Nanobody edits against a Streptomyces STAS domain-containing protein

Target, a STAS domain-containing protein from Streptomyces: MLLSHLFDGGVLIVRLHEGLDVGTRGAAVWEFEALLGSYRPRTVVMELPPAAGAAVVSTVLRAERLCRAAGASLALVARHLSEAQGALRSHGLEVHATASQAIQSVESARSDADRDAAAA

Starting nanobody, numbered sequentially along the chain: EVQLVESGGGLVQPGGSLTLSCAASGFTFSEAIMAWYRQAPGKKRELVAGVSKNGNKGYMDSVKGRFTISRDNAKNSVYLQMNSLRAEDTAVYYCAAEGIIGRSFTYWGQGTLVTVSS

Structure prediction before any mutation:
């Protein structure tokens, strides 16, 4: 399985598995977009596979655009060091070591934005 | 109770065709993402084709142009038309339902075997 998920409490957790490559990336992105449309999550946590390469990076960048268009926040998790972390950071995306850290980071940023909007 | 029952699998020669069917119950079918996955021996289960509640379709690259997914919301059924079959298409094919409001994960059928052999 290249993509698995769990939805709970407005949070969609998506795990990208090993085996995601150029030939399977399109199906994975299609599935992710379909899940966004059905669940309409507030927050997406995306966990990277251990040996993440270029196909994973492109999948994550596409997922980030889809989340932005849907009004969802995206948080990334990588439990293992990989070249994908550097590439994602070069595109301005933060990668956390745990799902808890990733969720906390996104929720803190969202709360600050809500506070700023209310003050205006 | 969610139930997904696949049918239509069998033995077919290379270049042949099969139609897989999946009958669904226990959820609002029209609101679900319906998909076909396959698993060959010793390999991970992979998404073959899917259709969203809005009718938008997705395919893995190796089956594009050969396989067609469709859904019939009146019959609570999803189909996979498989043409130009190859030995590499040999696998157990699973019907799946995803994105069901009030449910947290993917539901799976029992699978139907497709064997492509001379």
């Amino acid at each position: 399985m290249l993509l698995s998920h769990l939805f709970d409490g407005g949070v969609l957790i998506v795990r990208l598995h090993e085996g995601l490559d150029v030939g399977t990336r399109g199906a994975a992105v299609w599935e992710f977009e379909a899940l966004l449309g059905s669940y309409r999550p507030r927050t997406v946590v995306m966990e990277l596979p251990p040996a993440a390469g270029a196909a994973v990076v492109s999948t994550v960048l596409r997922a980030e655009r889809l989340c932005r268009a849907a009004g969802a926040s995206l948080a990334l998790v990588a439990r293992h060091l990989s070249e994908a972390q550097g590439a994602l950071r070069s595109h301005g995306l933060e990668v956390h070591a745990t799902a808890s850290q990733a969720i906390q980071s996104v929720e803190s940023a969202r709360s600050d934005a809500d506070r700023d909007a209310a003050a205006a | 109770e969610v139930q997904l029952v696949e049918s239509g699998g069998g033995l077919v020669q290379p270049g042949g065709s099969l139609t897989l069917s999946c009958a669904a119950s226990g959820f609002t079918f029209s609101e679900a993402i319906m998909a076909w996955y396959r698993q060959a021996p010793g390999k991970k289960r992979e998404l073959v084709a899917g259709v969203s509640k809005n009718g938008n379709k997705g395919y893995m690259d190796s089956v594009k142009g050969r396989f067609t997914i469709s859904r019939d919301n009146a019959k609570n059924s999803v189909y996979l038309q498989m043409n130009s079959l190859r030995a590499e298409d040999t696998a157990v094919y699973y019907c799946a339902a995803e994105g069901i409001i009030g449910r947290s994960f993917t539901y799976w059928g029992q699978g139907t075997l497709v064997t492509v052999s001379s």

All structures and binding effects described here came from computational prediction, and none was measured.

The first variant carried T106Y in the binder's CDR3, where the threonine had grazed target H5. The edit was predicted to destabilize the complex greatly and was dropped. No reliable binding pose emerged, so there were no new contacts to explain the result.

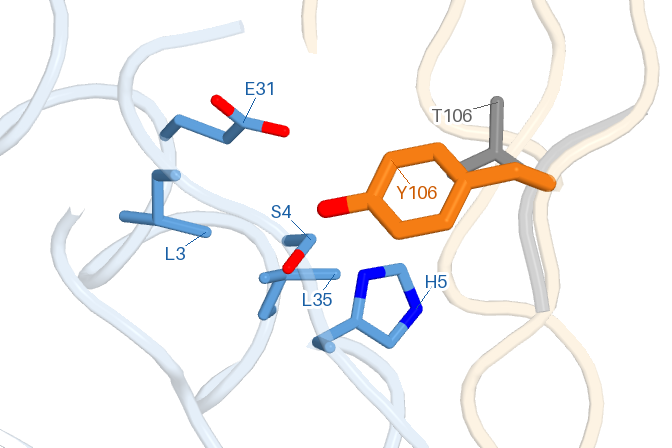
T106Y overlaid on the parent's pose, with the old side chain gray, the new one orange, and target L3, S4, H5, E31 and L35 blue. Dashes in these pictures mark polar contacts in a single prediction; the text follows the consensus of the predictions, so the two can differ.

N56F replaced a CDR2 asparagine that lightly touched target W30. The predicted effect was strongly negative, and the parent stayed. The variant could not be placed confidently, suggesting that a nearby tryptophan was not enough to make this a site for an aromatic ring.

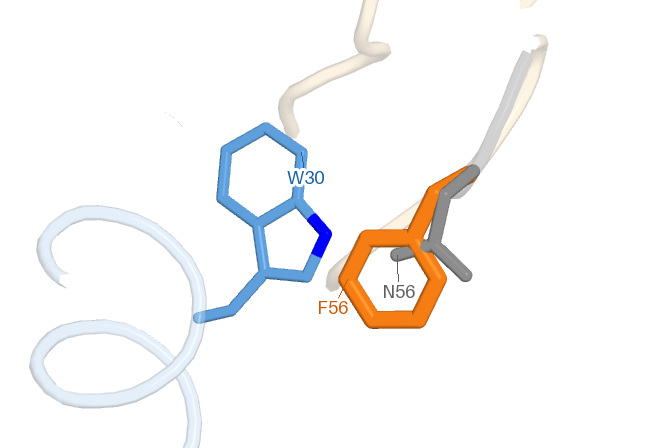
N56F overlaid on the parent's pose, beside target W30.

G102P changed a CDR3 glycine with no lasting target contact. It was predicted to destabilize the complex and was not kept. The proline made no stable contact either. Binder L47 gained packing on target W30, while binder S104 traded its hydrogen bonds to the target F7 backbone for packing on that residue. Proline restricts the backbone and, in this parent, may have held the loop out of line with the target strand.

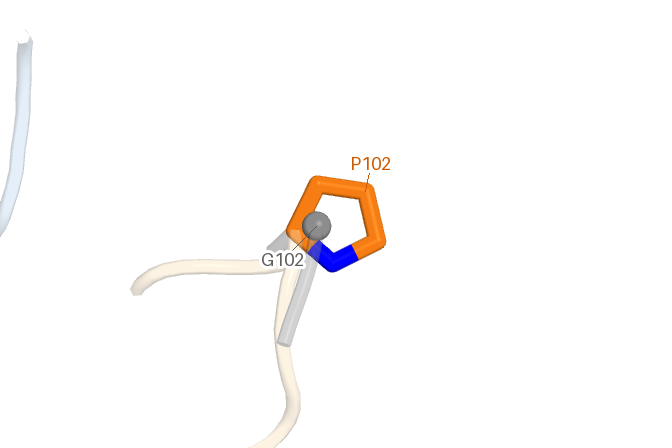
G102P, with no target residue near enough to draw.

V51I enlarged a CDR2 valine that brushed target W30. Its predicted effect was negative, so valine remained. Isoleucine touched W30 just as lightly, and the contacts did not explain the loss.

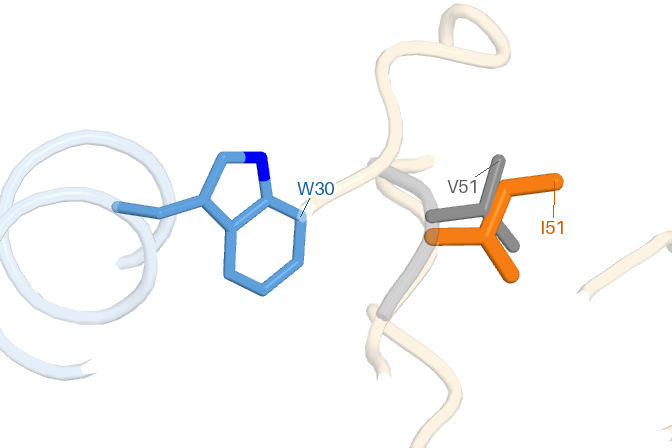
V51I beside target W30.

I33F in CDR1 came with G99V and I100V in CDR3. I33 had packed against target W30, A34 and L35, G99 had skimmed target L35, S38 and Y39, and I100 had just reached Y39. Together the edits were predicted to destabilize the complex severely, and all were discarded. No dependable pose was found. Extra bulk at 33 or 99 may have crowded the target helix, though no single edit could be blamed.

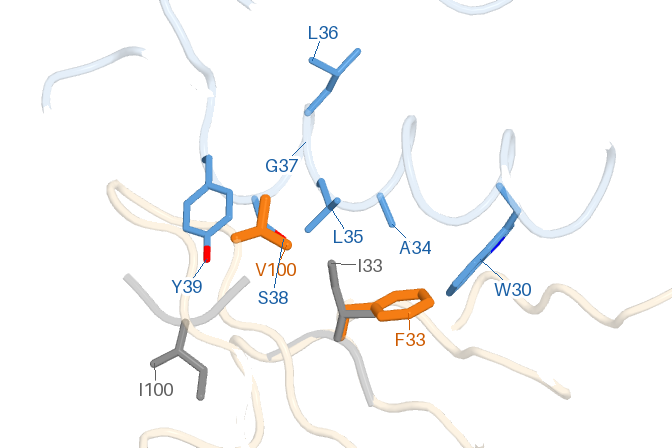
I33F and I100V overlaid on the parent's pose, with target W30 and A34 through Y39.

S52I and F105V changed a CDR2 serine in slight contact with target W30 and a CDR3 phenylalanine in slight contact with target H5 and Y39. The predicted effect was strongly negative, and neither edit was retained. With the pose uncertain, the cause remained unclear.

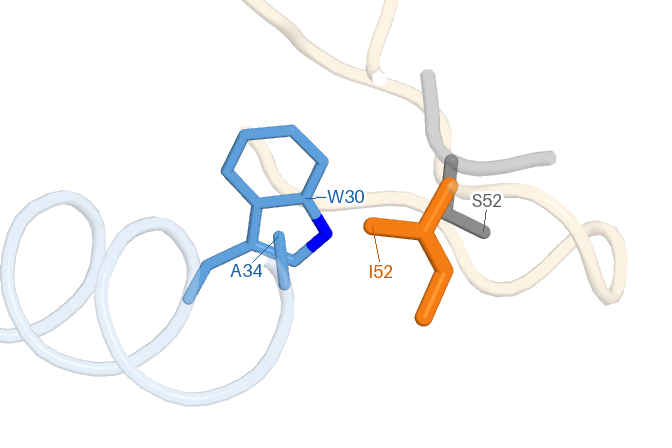
S52I with target W30 and A34.

G99S altered only the CDR3 glycine that skimmed target L35, S38 and Y39. It was predicted to destabilize the complex greatly, and glycine stayed. The variant had no trustworthy pose. Since even serine was too much, the position may have lacked room for a side chain or needed a backbone shape that glycine adopts most easily.

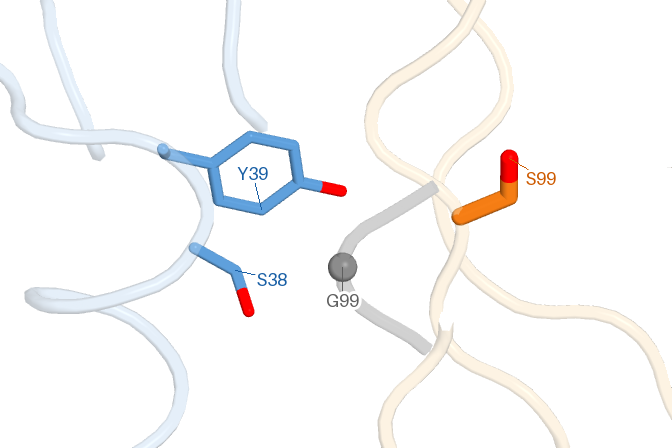
G99S overlaid on the parent's pose, near target S38 and Y39.

V51W in CDR2 was paired with E98D in CDR3. V51 had brushed target W30, while E98 had packed against target H5 and sat near the like-charged target E31. The pair had a large negative predicted effect and was set aside. No pose could be assigned with confidence. Tryptophan may have been too large, in keeping with V51I, and aspartate shortened the side chain without removing its charge.

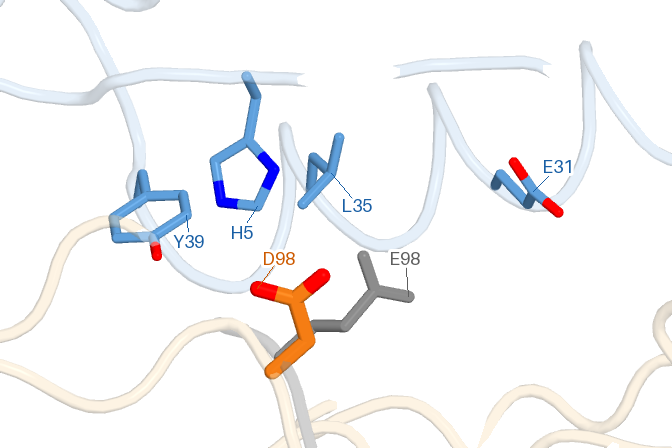
E98D with target H5, E31, L35 and Y39.

E98Y alone replaced that glutamate, which lay against target H5 and close to target E31. The predicted effect was about neutral, and the parent was unchanged. Y98 packed against target H5, E31 and L35 and hydrogen-bonded to E31, and binder L47 gained packing on target W30. However, binder S104 lost its backbone-to-backbone hydrogen bond with target F7, which may have offset the relief from charge repulsion.

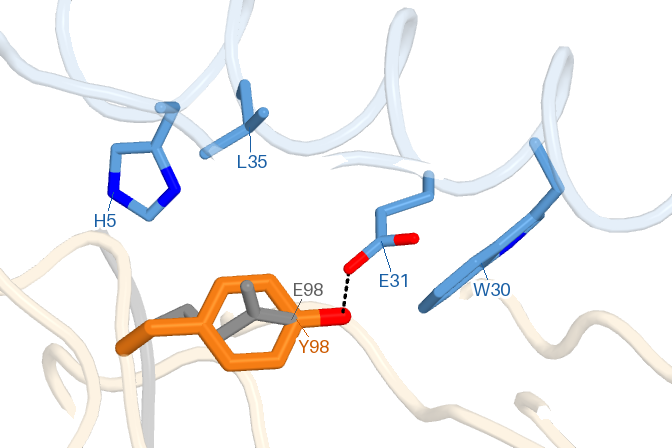
E98Y with target H5, W30, E31 and L35.

The next variant combined N56K in CDR2 with E98Y and T106Y in CDR3. N56 had lightly touched target W30, E98 had rested on target H5 near target E31, and T106 had grazed H5. The combination was predicted to stabilize the complex and became the parent.

K56 formed a salt bridge with target E33 and a backbone hydrogen bond with target W30. Both tyrosines hydrogen-bonded to target E31, with Y98 packing against target H5, E31 and L35, and Y106 against target M1 and H5. Framework Y37 and L47 gained packing on target M1 and W30, respectively, although binder S104 again lost its backbone-to-backbone bond with target F7. A positive charge and hydroxyl donors plausibly suited the acidic helix. Still, N56K was never tested alone, and neither tyrosine had helped singly, so the credit belonged to the set.

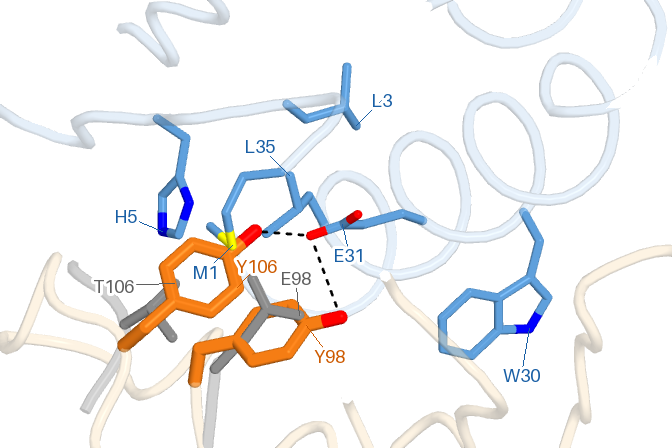
E98Y and T106Y with target M1, L3, H5, W30, E31 and L35.

G50W and K53Y in CDR2 were then tried with Y98R in CDR3. G50 had been in marginal contact with target W30, K53 had packed against target S38, and Y98 had contacted target H5, E31 and L35, hydrogen-bonding to E31. The predicted effect was strongly negative, and none was carried forward. There was no reliable pose to interpret. Arginine might have complemented target E31, but any such benefit could have been overwhelmed by the loss of the tyrosine or by bulk in CDR2.

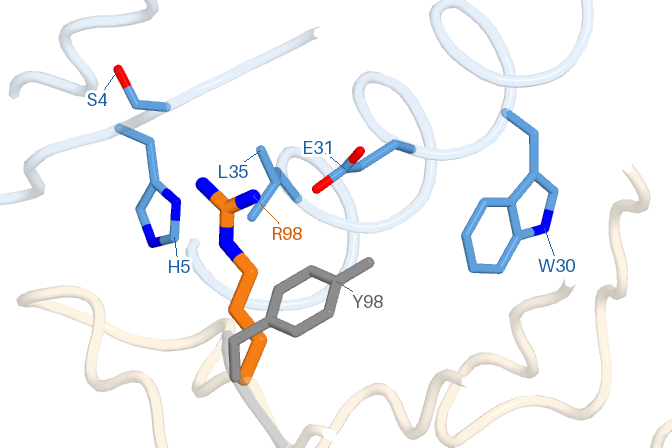
Y98R overlaid on the parent's pose, with target S4, H5, W30, E31 and L35.

G99T and I100L changed neighboring CDR3 residues, the glycine skimming target L35, S38 and Y39 and the isoleucine just reaching Y39. They were predicted to destabilize the complex severely and were dropped. The binding pose was unresolved. The result fitted a need for glycine at 99, although the leucine's share was unknown.

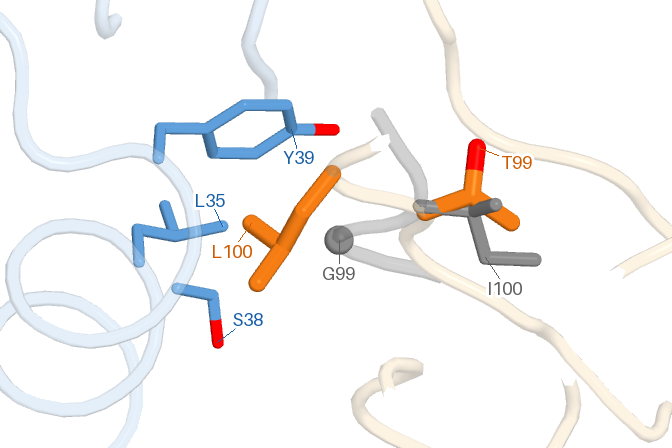
G99T and I100L near target L35, S38 and Y39.

E31T changed the binder's own E31, a CDR1 residue in faint contact with target S38. Predicted stability was essentially unchanged, and the edit was not adopted. Threonine touched S38 just as faintly, and binder I33 gained packing on target W30. The position was probably too peripheral for this swap to matter.

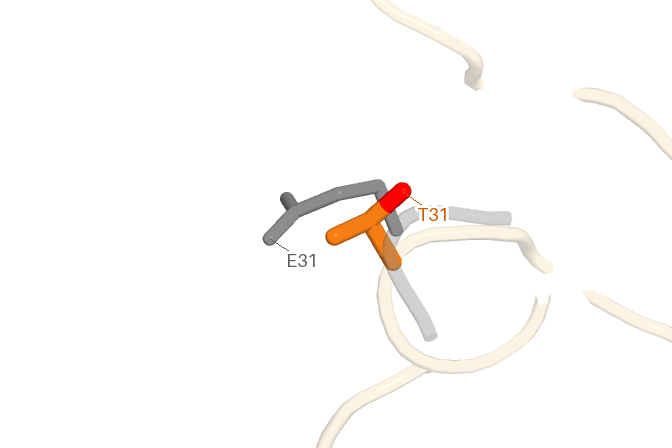
Binder edit E31T, with no target residue near enough to draw.

G58Y replaced a CDR2 glycine that only brushed target W30. The predicted effect was positive, making this variant the parent. Y58 packed against target G26, A27 and W30. Binder I33 also gained packing on W30 and binder S104 a backbone hydrogen bond with target H5, while binder Y98 lost its hydrogen bond to target E31. The ring likely covered helix surface left open by the small G26 and A27.

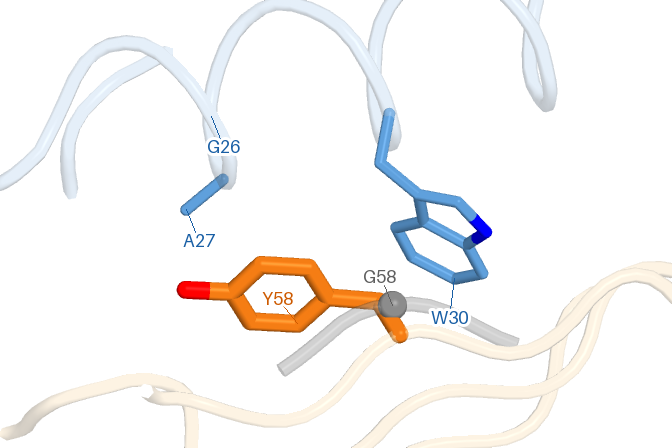
G58Y with target G26, A27 and W30.

Y58F removed the hydroxyl from the CDR2 ring lying on target G26, A27 and W30. Its predicted effect was roughly neutral, so the parent kept tyrosine. Phenylalanine made the same contacts, suggesting that the ring mattered and the hydroxyl added little.

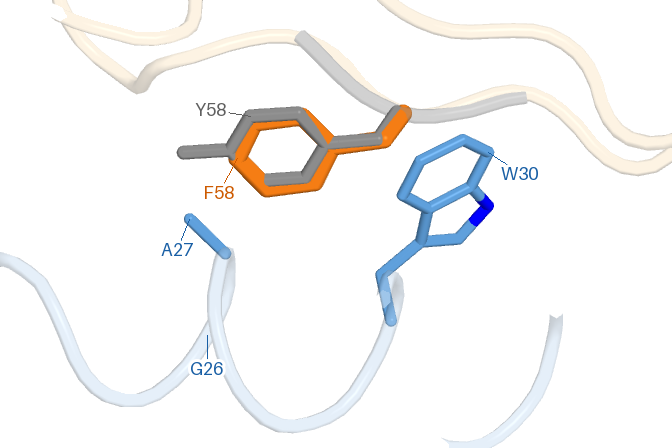
Y58F with target G26, A27 and W30.

Y58F was next combined with G102P, changing both the CDR2 ring on target G26, A27 and W30 and the CDR3 glycine that had no lasting contact. The pair was predicted to stabilize the complex and became the parent. F58 preserved the ring's packing, P102 lightly touched target F7, and binder S52 gained packing on target A34. Because Y58F alone had been neutral, the gain appeared to depend on proline. It had been unfavorable in the starting design, but this parent already lacked the backbone-to-backbone bond between binder S104 and target F7, so stiffening the loop may have cost less.

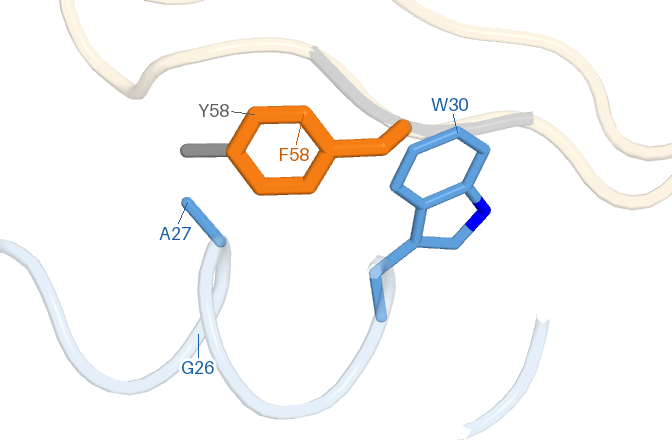
Y58F in the paired variant, beside target G26, A27 and W30.

G99L and Y106T both altered CDR3. G99 had skimmed target S38 and Y39, while Y106 had packed against target M1 and H5 and hydrogen-bonded to target E31. The predicted effect was strongly negative, and the parent stood. L99 only grazed Y39, and T106 kept just the M1 contact. Binder I33, S52 and Y98 lost packing on target L35, A34 and E31, respectively, although binder L47 gained target A27 and binder I100 gained target S38 and Y39. Leucine may have displaced the loop while threonine gave up useful contacts, but the effects were not separated.

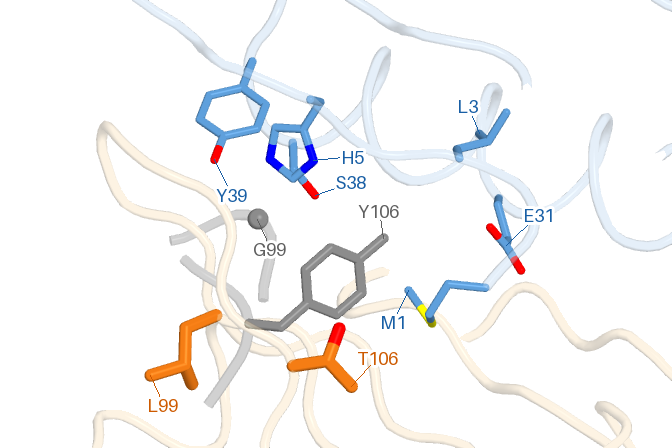
Y106T and G99L with target M1, L3, H5, E31, S38 and Y39.

The best design overall carried N56K, G58F, E98Y, G102P and T106Y. Its interface was modelled with confidence, and the edits together were predicted to stabilize the complex greatly relative to the start.

Final nanobody: EVQLVESGGGLVQPGGSLTLSCAASGFTFSEAIMAWYRQAPGKKRELVAGVSKNGKKFYMDSVKGRFTISRDNAKNSVYLQMNSLRAEDTAVYYCAAYGIIPRSFYYWGQGTLVTVSS

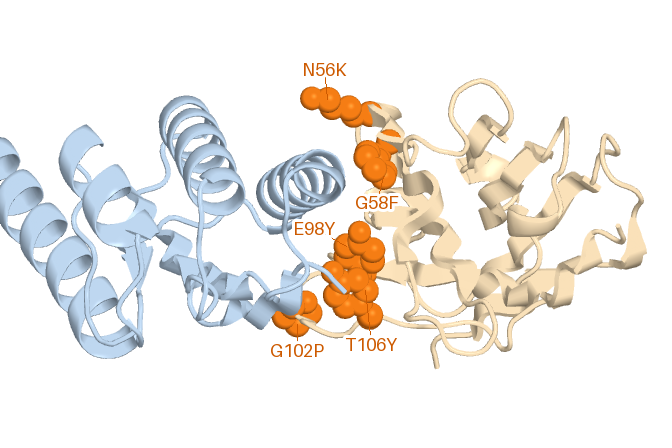
The whole final complex, with the target pale blue, the binder pale orange, and side chains that differ from the start as orange spheres.

The predictions favored a binder that covered both the target helix from G26 to Y39 and the target's N-terminal segment. On the helix, this meant an aromatic ring at binder 58 over target G26, A27 and W30, aliphatic binder I33 and L47 against W30, and a small binder S52 against target A34. The target's acidic residues were best met by a combination of binder K56 paired with target E33 and tyrosines at binder 98 and 106 around target E31. Aromatic binder Y37, Y106 and W108 packed against target M1, binder S104 hydrogen-bonded to the strand at target H5 and F7, and binder I101 and R103 engaged target Y39.

The predictions also favored keeping binder G99 and V51, since every variant that enlarged either fared worse. They argued against phenylalanine at binder 56 and, less certainly because the edits came in groups, against large aromatics at 33, 50 and 53. Binder Y106 and P102 were favored only alongside other edits, as each alone was predicted to destabilize the starting complex.